The target is a PD-(D/E)XK nuclease superfamily protein from Kribbella.

Target sequence: MNFGIAMSTLAGENPLALKLYLLTRTGNVDYDEAAAMVVAACELWPARAIAAASHAAEPDAEWTSPNHSTCDLIGLAAEGITPRVLLIDVKGC

Starting nanobody, numbered sequentially along the chain: EVQLVESGGGTVQPGGSLRLSCEVSGTDVSKADVGWDRQAPGKQRELVATIIGKDVIMYADSVKGRFAISRDKDKNTVYLEMNNLKPEDTAVYYCDVNAYDKKSRIFTDSWGQGTQVTVSS

Structure prediction before any mutation:
């Protein structure tokens, strides 16, 4: 079941750049799971939703819960960057 | 190589509807971020609609409630249903796919050539 999240503002219509969030798993991270992600988003909660939607985000609940991951504002994205996962740190290999 | 072929543009009267299609080859649309941008004359390109990852859907405020983005895994195609079109929707519409390659750990953007949508009486 897909639940879309509508956001009120996208980077292309708003001159303000998106924020960059670093999400980091806080518990045990299994081999080949994502340990961290960098996400461009307008706010913290959309950043968690975008991370959880990533095909690398299994299990999804680890990214939406503050008990299982942190989400820290680390900067601003370049102008023109749209909401997305920018980088995935995969554990091991 | 990722290739995108857009279609479905045209001229309609205000209040009309169009459905844009973007056939994609070289990547799986169900495993990529997909979207539609537009550029009107004299304006910068803007994001219109996107599906991020599995199920996060976002729209520009100016099109909410009127446009719907979707994708079809079997046809590997991205759609934009546009309803209640207004003159300000006049623009070239571009399909956009952002794919992640797990081996190289690189995100790659690919864009189509665009399809013209004109809303005039």
């Amino acid at each position: 079941m897909n639940f879309g999240i509508a956001m009120s503002t996208l980077a292309g219509e708003n001159p303000l750049a998106l924020k960059l969030y670093l999400l980091t798993r806080t518990g045990n991270v299994d081999y080949d799971e994502a340990a961290a992600m960098v996400v461009a988003a307008c706010e913290l909660w959309p950043a968690r939703a975008i991370a959880a939607a990533s095909h690398a985000a299994e299990p999804d609940a680890e990214w939406t819960s503050p008990n299982h991951s942190t989400c820290d504002l680390i900067g601003l994205a370049a102008e023109g960057i749209t909401p997305r996962v920018l980088l995935i740190d995969v554990k091991g290999c | 190589e990722v290739q995108l072929v857009e279609s479905g543009g045209g001229t309609v009267q205000p209040g009309g509807s169009l459905r844009l299609s973007c056939e994609v080859s070289g990547t799986d649309v169900s495993k990529a971020d997909v979207g539609w941008d537009r550029q009107a004359p004299g304006k910068q390109r803007e994001l219109v609609a996107t599906i991020i990852g599995k199920d996060v859907i976002m729209y520009a405020d100016s099109v909410k409630g009127r446009f719907a983005i979707s994708r079809d895994k079997d046809k590997n195609t991205v759609y934009l249903e546009m309803n209640n079109l207004k003159p300000e929707d006049t623009a070239v519409y571009y399909c956009d796919v952002n794919a992640y390659d797990k081996k190289s750990r690189i995100f790659t953007d690919s864009w189509g050539q665009g399809t013209q949508v004109t809303v005039s009486s």

All structures and binding effects here are computed, so treat them as presumably reasonable guesses rather than measurements.

Do Lys54Gly and Lys102Tyr together make the nanobody bind less or more avidly?

Prediction: Much less avidly. In the starting design, CDR2's Lys54 hydrogen-bonds to the backbone of target Ala52, Ala53 and Ser54 and forms a salt bridge with target Asp60. CDR3's Lys102 only grazes target Asp32. The variant finds no reliable placement, perhaps because glycine removes side-chain contacts and loosens the loop, though the tyrosine could contribute.

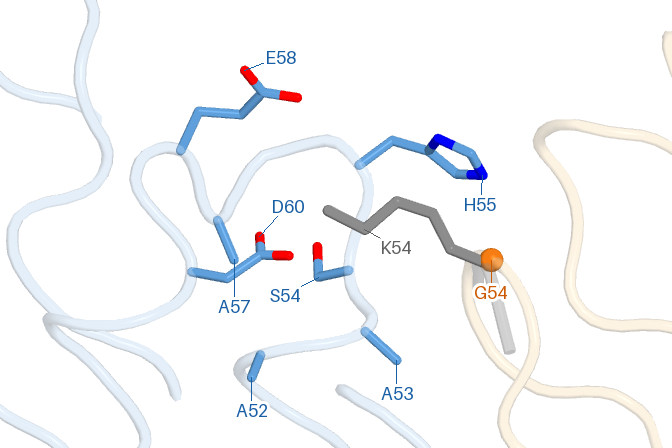
Lys54Gly laid onto the earlier pose near target Ala53, Ser54 and Asp60, with the old side chain gray, the new orange and target residues blue. In every panel, a dashed line is a polar contact in that particular model; a bond that most other predictions lack is treated as absent in the text.

Quick check on Ile52Trp: gain, loss, or wash?

Prediction: Gain. Ile52, in CDR2, rests against target Ile50 and Pro83. Tryptophan keeps Ile50 and trades Pro83 for Ala53 and Arg84, its broad ring plausibly covering more surface between the target's helix and strand. The nanobody shifts: its Asp33 now hydrogen-bonds to target Ser54 and the His55 backbone, while its Ser30 and Lys54 let go of His55. This becomes the working design.

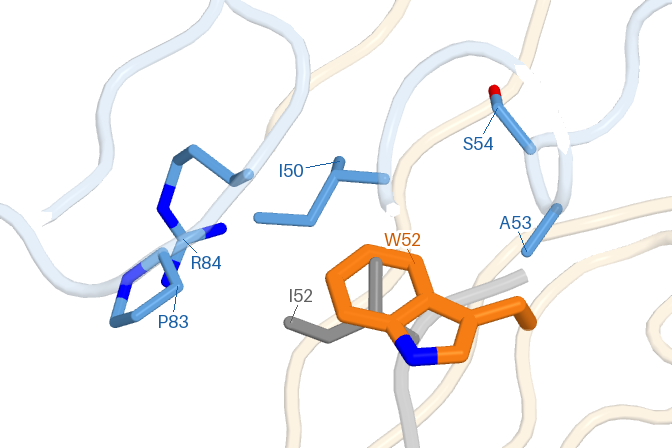
Ile52Trp with target Ile50, Ala53, Pro83 and Arg84.

How does Asp33Val with Arg105Phe fare against the working design?

Prediction: It fares far worse. Valine cannot supply the side-chain hydrogen bonds that CDR1's Asp33 makes to the target's Ser54–His55 loop. CDR3's Arg105 only brushes the target beforehand, so position 33 is the likelier cause, but the variant has no dependable pose to inspect.

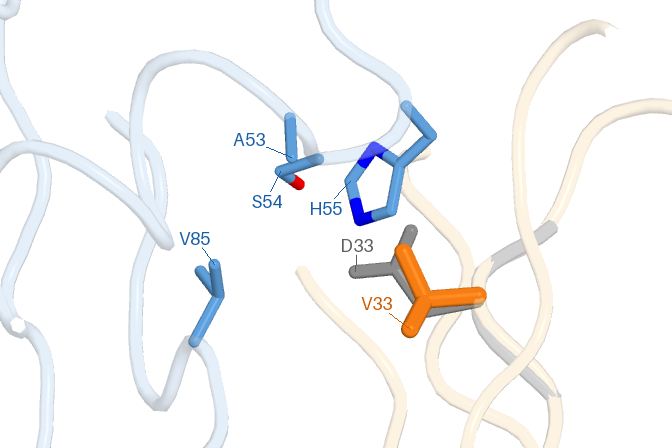
Asp33Val laid onto the earlier pose near target Ser54 and His55.

True or false: Tyr59Phe with Asp96Asn strengthens binding.

Prediction: True, binding improves. CDR2 position 59 has no lasting target contact either way. In CDR3, Asp96 gives up a salt bridge with target Arg84, which the neutral asparagine hardly reaches, and the nanobody's Asp33 loses its bond to the target's His55 backbone. These contacts don't explain the gain, and neither change can be credited alone. Both are carried forward.

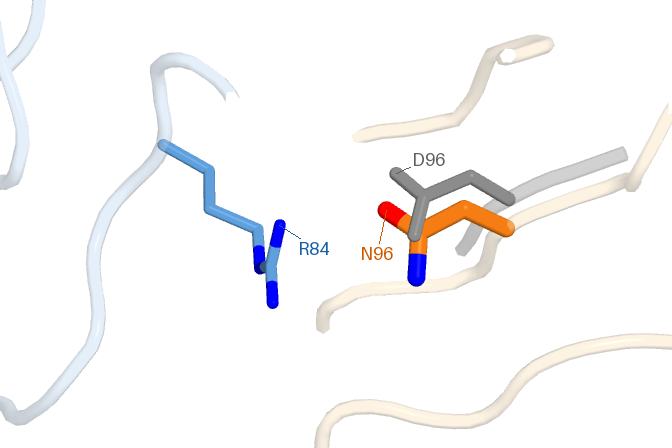
Asp96Asn beside target Arg84.

Any binding benefit from Gly53Tyr with Arg105Lys?

Prediction: None, the pair is a liability. CDR2's Gly53 makes a backbone-to-backbone hydrogen bond with target Ala53. Tyrosine loses it and leans on target Ser54 and His55 instead, suggesting that a bulky group hinders the close approach. Lys105 also drops the arginine's hydrogen bond to the target's Val90 backbone, so either loss could matter.

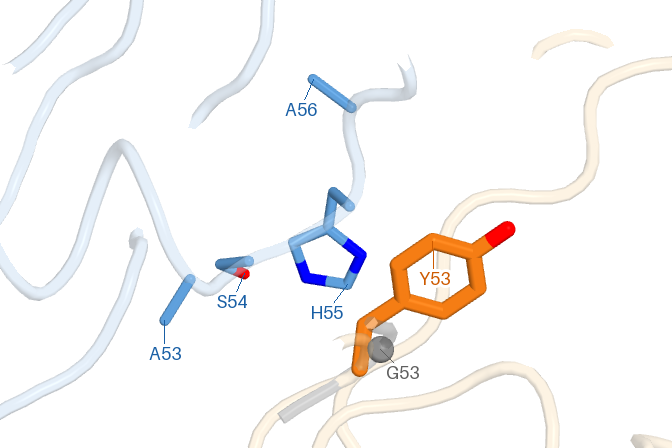
Gly53Tyr with target Ala53, Ser54 and His55.

Relative to the working design, is the Asp33Pro and Asn98Gln variant a tighter or looser binder?

Prediction: Much looser. Asp33 hydrogen-bonds to target Ser54, and CDR3's Asn98 links target His55 with the Val85 backbone. Proline has no polar side chain, and glutamine may be too long for that link. With both altered, the model cannot settle on a binding arrangement.

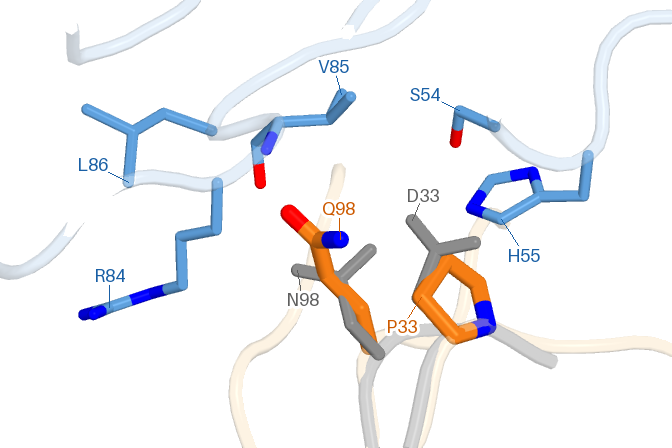
Asn98Gln and Asp33Pro laid onto the earlier pose near target Ser54, His55 and Val85.

Does Asp33Arg on its own bind less or more avidly?

Prediction: Far less avidly. This step isolates position 33, and again no convincing complex forms. A long, positive side chain replaces a short, negative one, and probably cannot fit against target Ser54 or accept hydrogen bonds as aspartate does.

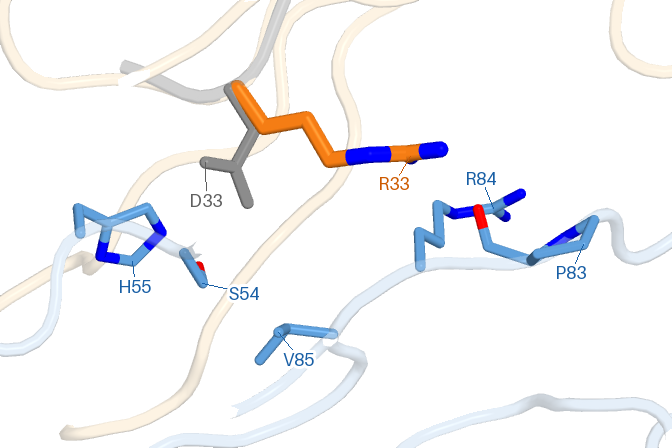
Asp33Arg laid onto the earlier pose near target Ser54, His55 and Arg84.

Gly53Leu with Tyr100His: gain, loss, or wash?

Prediction: Loss. Like tyrosine before it, Leu53 touches target Ser54 but forfeits the backbone bond to Ala53. In CDR3, Tyr100 lies across target Ile88 and Val90, whereas the smaller, more polar histidine reaches only Ile88. The nanobody's Asn98 also loses its bond to target His55, and new contacts from its Arg105 to Ile88 apparently don't compensate.

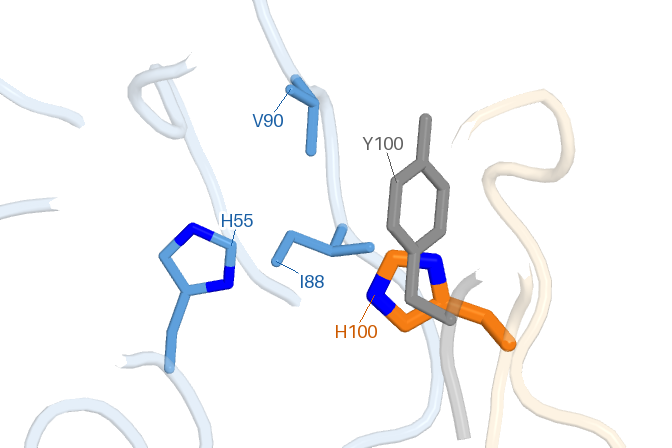
Tyr100His with target His55, Ile88 and Val90.

How does Lys102Arg with Arg105Ile compare with the working design?

Prediction: It fares worse. Arg102 gains a salt bridge with target Asp32, but Ile105 cannot keep the hydrogen bond to the target's Val90 backbone and loses steady contact. Hydrogen bonds from the nanobody's Asp33 and Lys54 are reshuffled too. An added charge pair evidently does not guarantee a better interface.

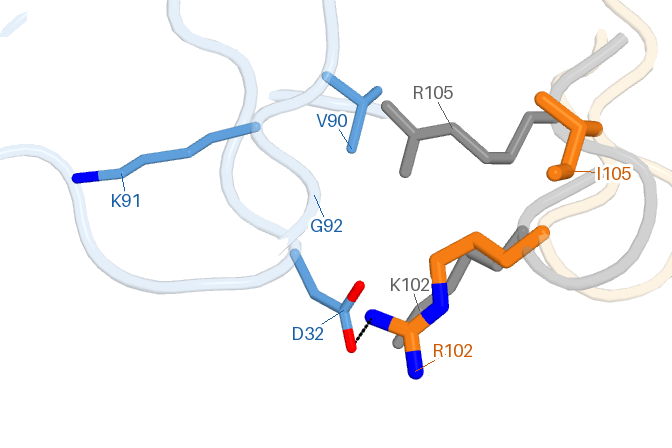
Lys102Arg and Arg105Ile with target Asp32, Val90 and Gly92.

True or false: Asp33Gln with Arg105Asp strengthens binding.

Prediction: False, binding gets much weaker. No trustworthy pose emerges. Glutamine can hydrogen-bond, but it is longer than aspartate and uncharged, which may not suit the spot beside target Ser54. Asp105 cannot donate arginine's bond to the target's Val90 backbone, so the cause may be shared.

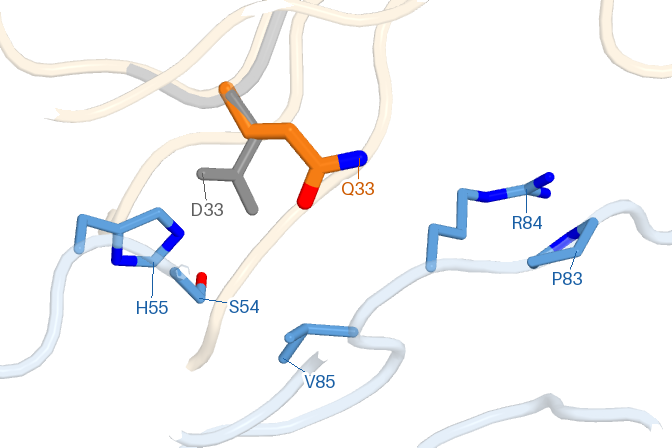
Asp33Gln laid onto the earlier pose near target Ser54 and His55.

Any binding benefit from Val56Ile with Lys102His?

Prediction: No benefit, no harm. CDR2's Ile56 sits against target Ala53 just as valine does. His102 adds a hydrogen bond to target Asp32, and the nanobody's Met58 picks up target Met7 and Leu10. These extra contacts bring no clear advantage, and the working design stays.

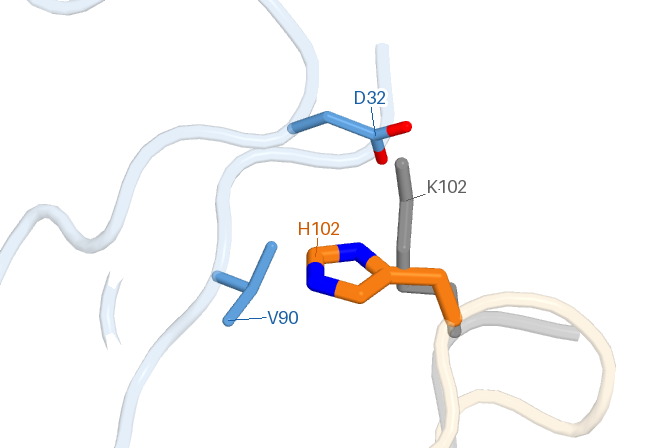
Lys102His with target Asp32 and Val90.

Is the Tyr100Glu variant a tighter or looser binder than the working design?

Prediction: Far looser. Glutamate loses the aromatic ring's hold on target Ile88 and Val90 and finds no stable partner, while the nanobody's Asn98 stops bonding to target His55. Since this is a single change, it argues strongly that this greasy stretch of strand needs nonpolar cover and suits a carboxylate poorly.

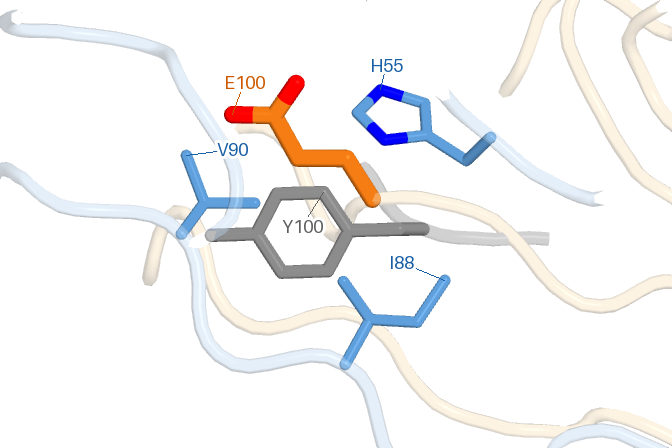
Tyr100Glu with target His55, Ile88 and Val90.

Does Trp52Arg with Tyr100Arg bind less or more avidly?

Prediction: Much less avidly. The model no longer places the nanobody with any certainty. Both rings cover largely nonpolar target surface, Trp52 at Ile50 and Ala53, and Tyr100 at Ile88 and Val90. Flexible, charged arginines are probably poor substitutes, and Arg52 could also be repelled by target Arg84.

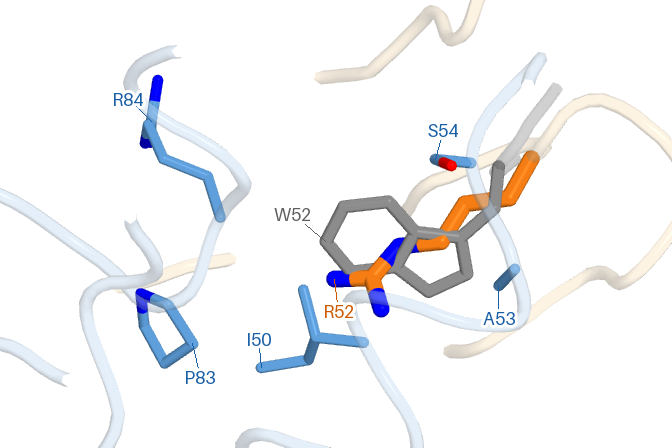
Trp52Arg with target Ile50, Ala53 and Arg84.

Quick check on Gly53Ser: gain, loss, or wash?

Prediction: Wash. Serine gives up glycine's backbone bond to target Ala53 but hydrogen-bonds to the target's His55 backbone. A small polar residue seems able to replace what it loses, which tyrosine and leucine do not. The working design keeps glycine.

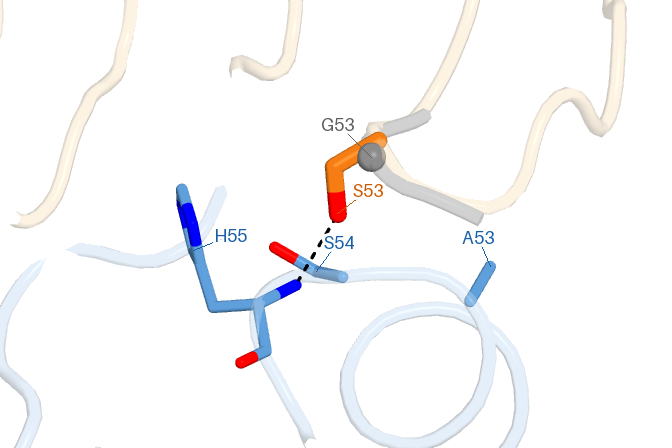
Gly53Ser with target Ala53, Ser54 and His55.

How does Asn96Trp with Tyr100Ser fare against the working design?

Prediction: It fares worse. Trp96 packs against target Arg84, but little Ser100 loses target Val90 and scarcely meets Ile88. The nanobody shifts, breaking the bonds from its Gly53 to target Ala53 and its Asn98 to target His55. The result fits a need for a ring at position 100, although the tryptophan may contribute.

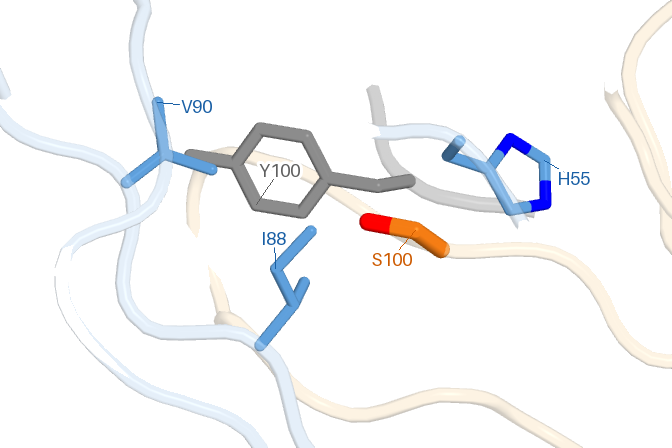
Tyr100Ser with target His55, Ile88 and Val90.

True or false: Ser30Asp with Lys54Thr strengthens binding.

Prediction: True, binding improves. CDR1 position 30 makes no sustained contact before or after. Thr54 gives up lysine's salt bridge with target Asp60 and its bonds to the Ala52 and Glu58 backbones, but keeps its hold on Ala53 and adds a hydrogen bond to that residue's backbone. The nanobody's Trp52 now touches target Ser54, and its Asp33 switches its bond from Ser54 to the His55 backbone. A compact hydroxyl side chain may suit this helix end, though the step doesn't isolate it. Both changes join the working design.

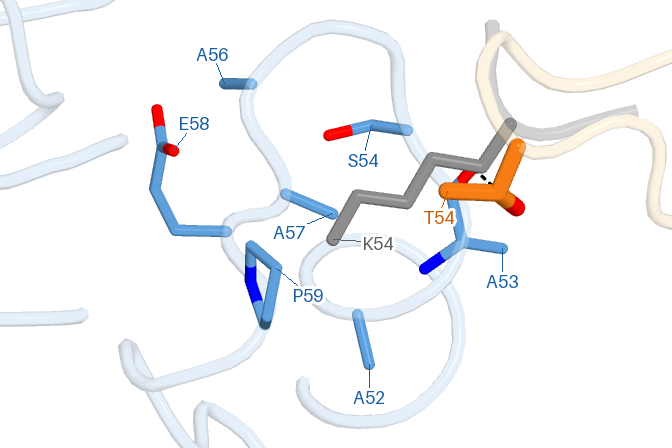
Lys54Thr with target Ala52, Ala53, Ser54 and Glu58.

Any binding benefit from Thr54Asp?

Prediction: None, it's a liability. Aspartate keeps the backbone-to-backbone bond with target Ala53 but loses the extra one that threonine makes, and it brings a negative charge close to target Asp60. Repulsion and the missing bond plausibly both hurt, so threonine stays.

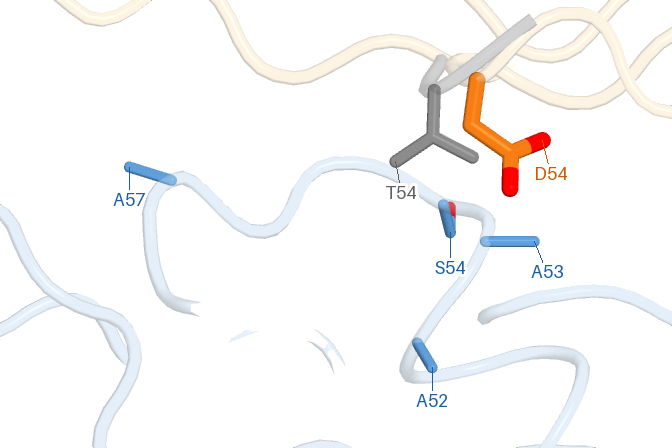
Thr54Asp with target Ala52, Ala53 and Ser54.

The best design overall carries Ser30Asp, Ile52Trp, Lys54Thr, Tyr59Phe and Asp96Asn. It is predicted to bind far better than the starting nanobody, with moderate confidence in the modelled interface.

Final sequence: EVQLVESGGGTVQPGGSLRLSCEVSGTDVDKADVGWDRQAPGKQRELVATIWGTDVIMFADSVKGRFAISRDKDKNTVYLEMNNLKPEDTAVYYCNVNAYDKKSRIFTDSWGQGTQVTVSS

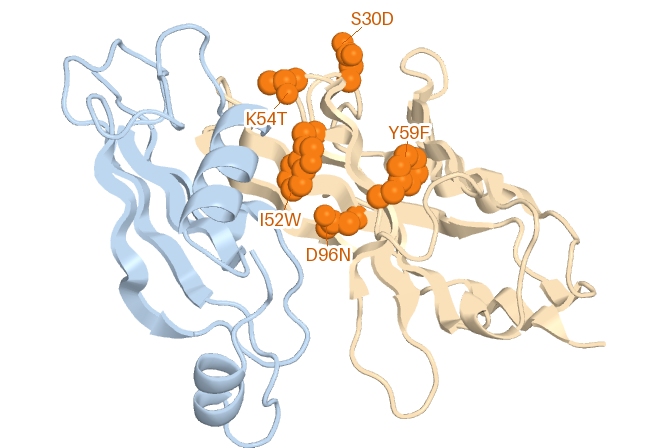
The whole final complex, with the target pale blue, the binder pale orange and side chains that differ from the start as orange spheres.

So what does this target want? The predictions favor aromatic cover in two places: binder Trp52 over target Ile50, Ala53 and Arg84, and binder Tyr100 over target Ile88 and Val90. Binder Phe107 covers the same strand and binder Asp109 pairs with target Arg84, though neither is varied here.

Around the target's Ala53 to His55 stretch, the predictions favor short side chains and well-placed hydrogen bonds: aspartate at binder position 33, glycine or serine at 53, and threonine at 54. Binder Asn98 looks worth keeping, since its bond to target His55 disappears in several weaker variants.

The predictions disfavor replacing the binder's Asp33, putting bulk at 53 or an acid at 54, and exchanging the rings at 52 and 100 for small or charged residues. Salt bridges alone are a poor guide: two improving steps give one up, while a step that adds one at target Asp32 is predicted to bind worse.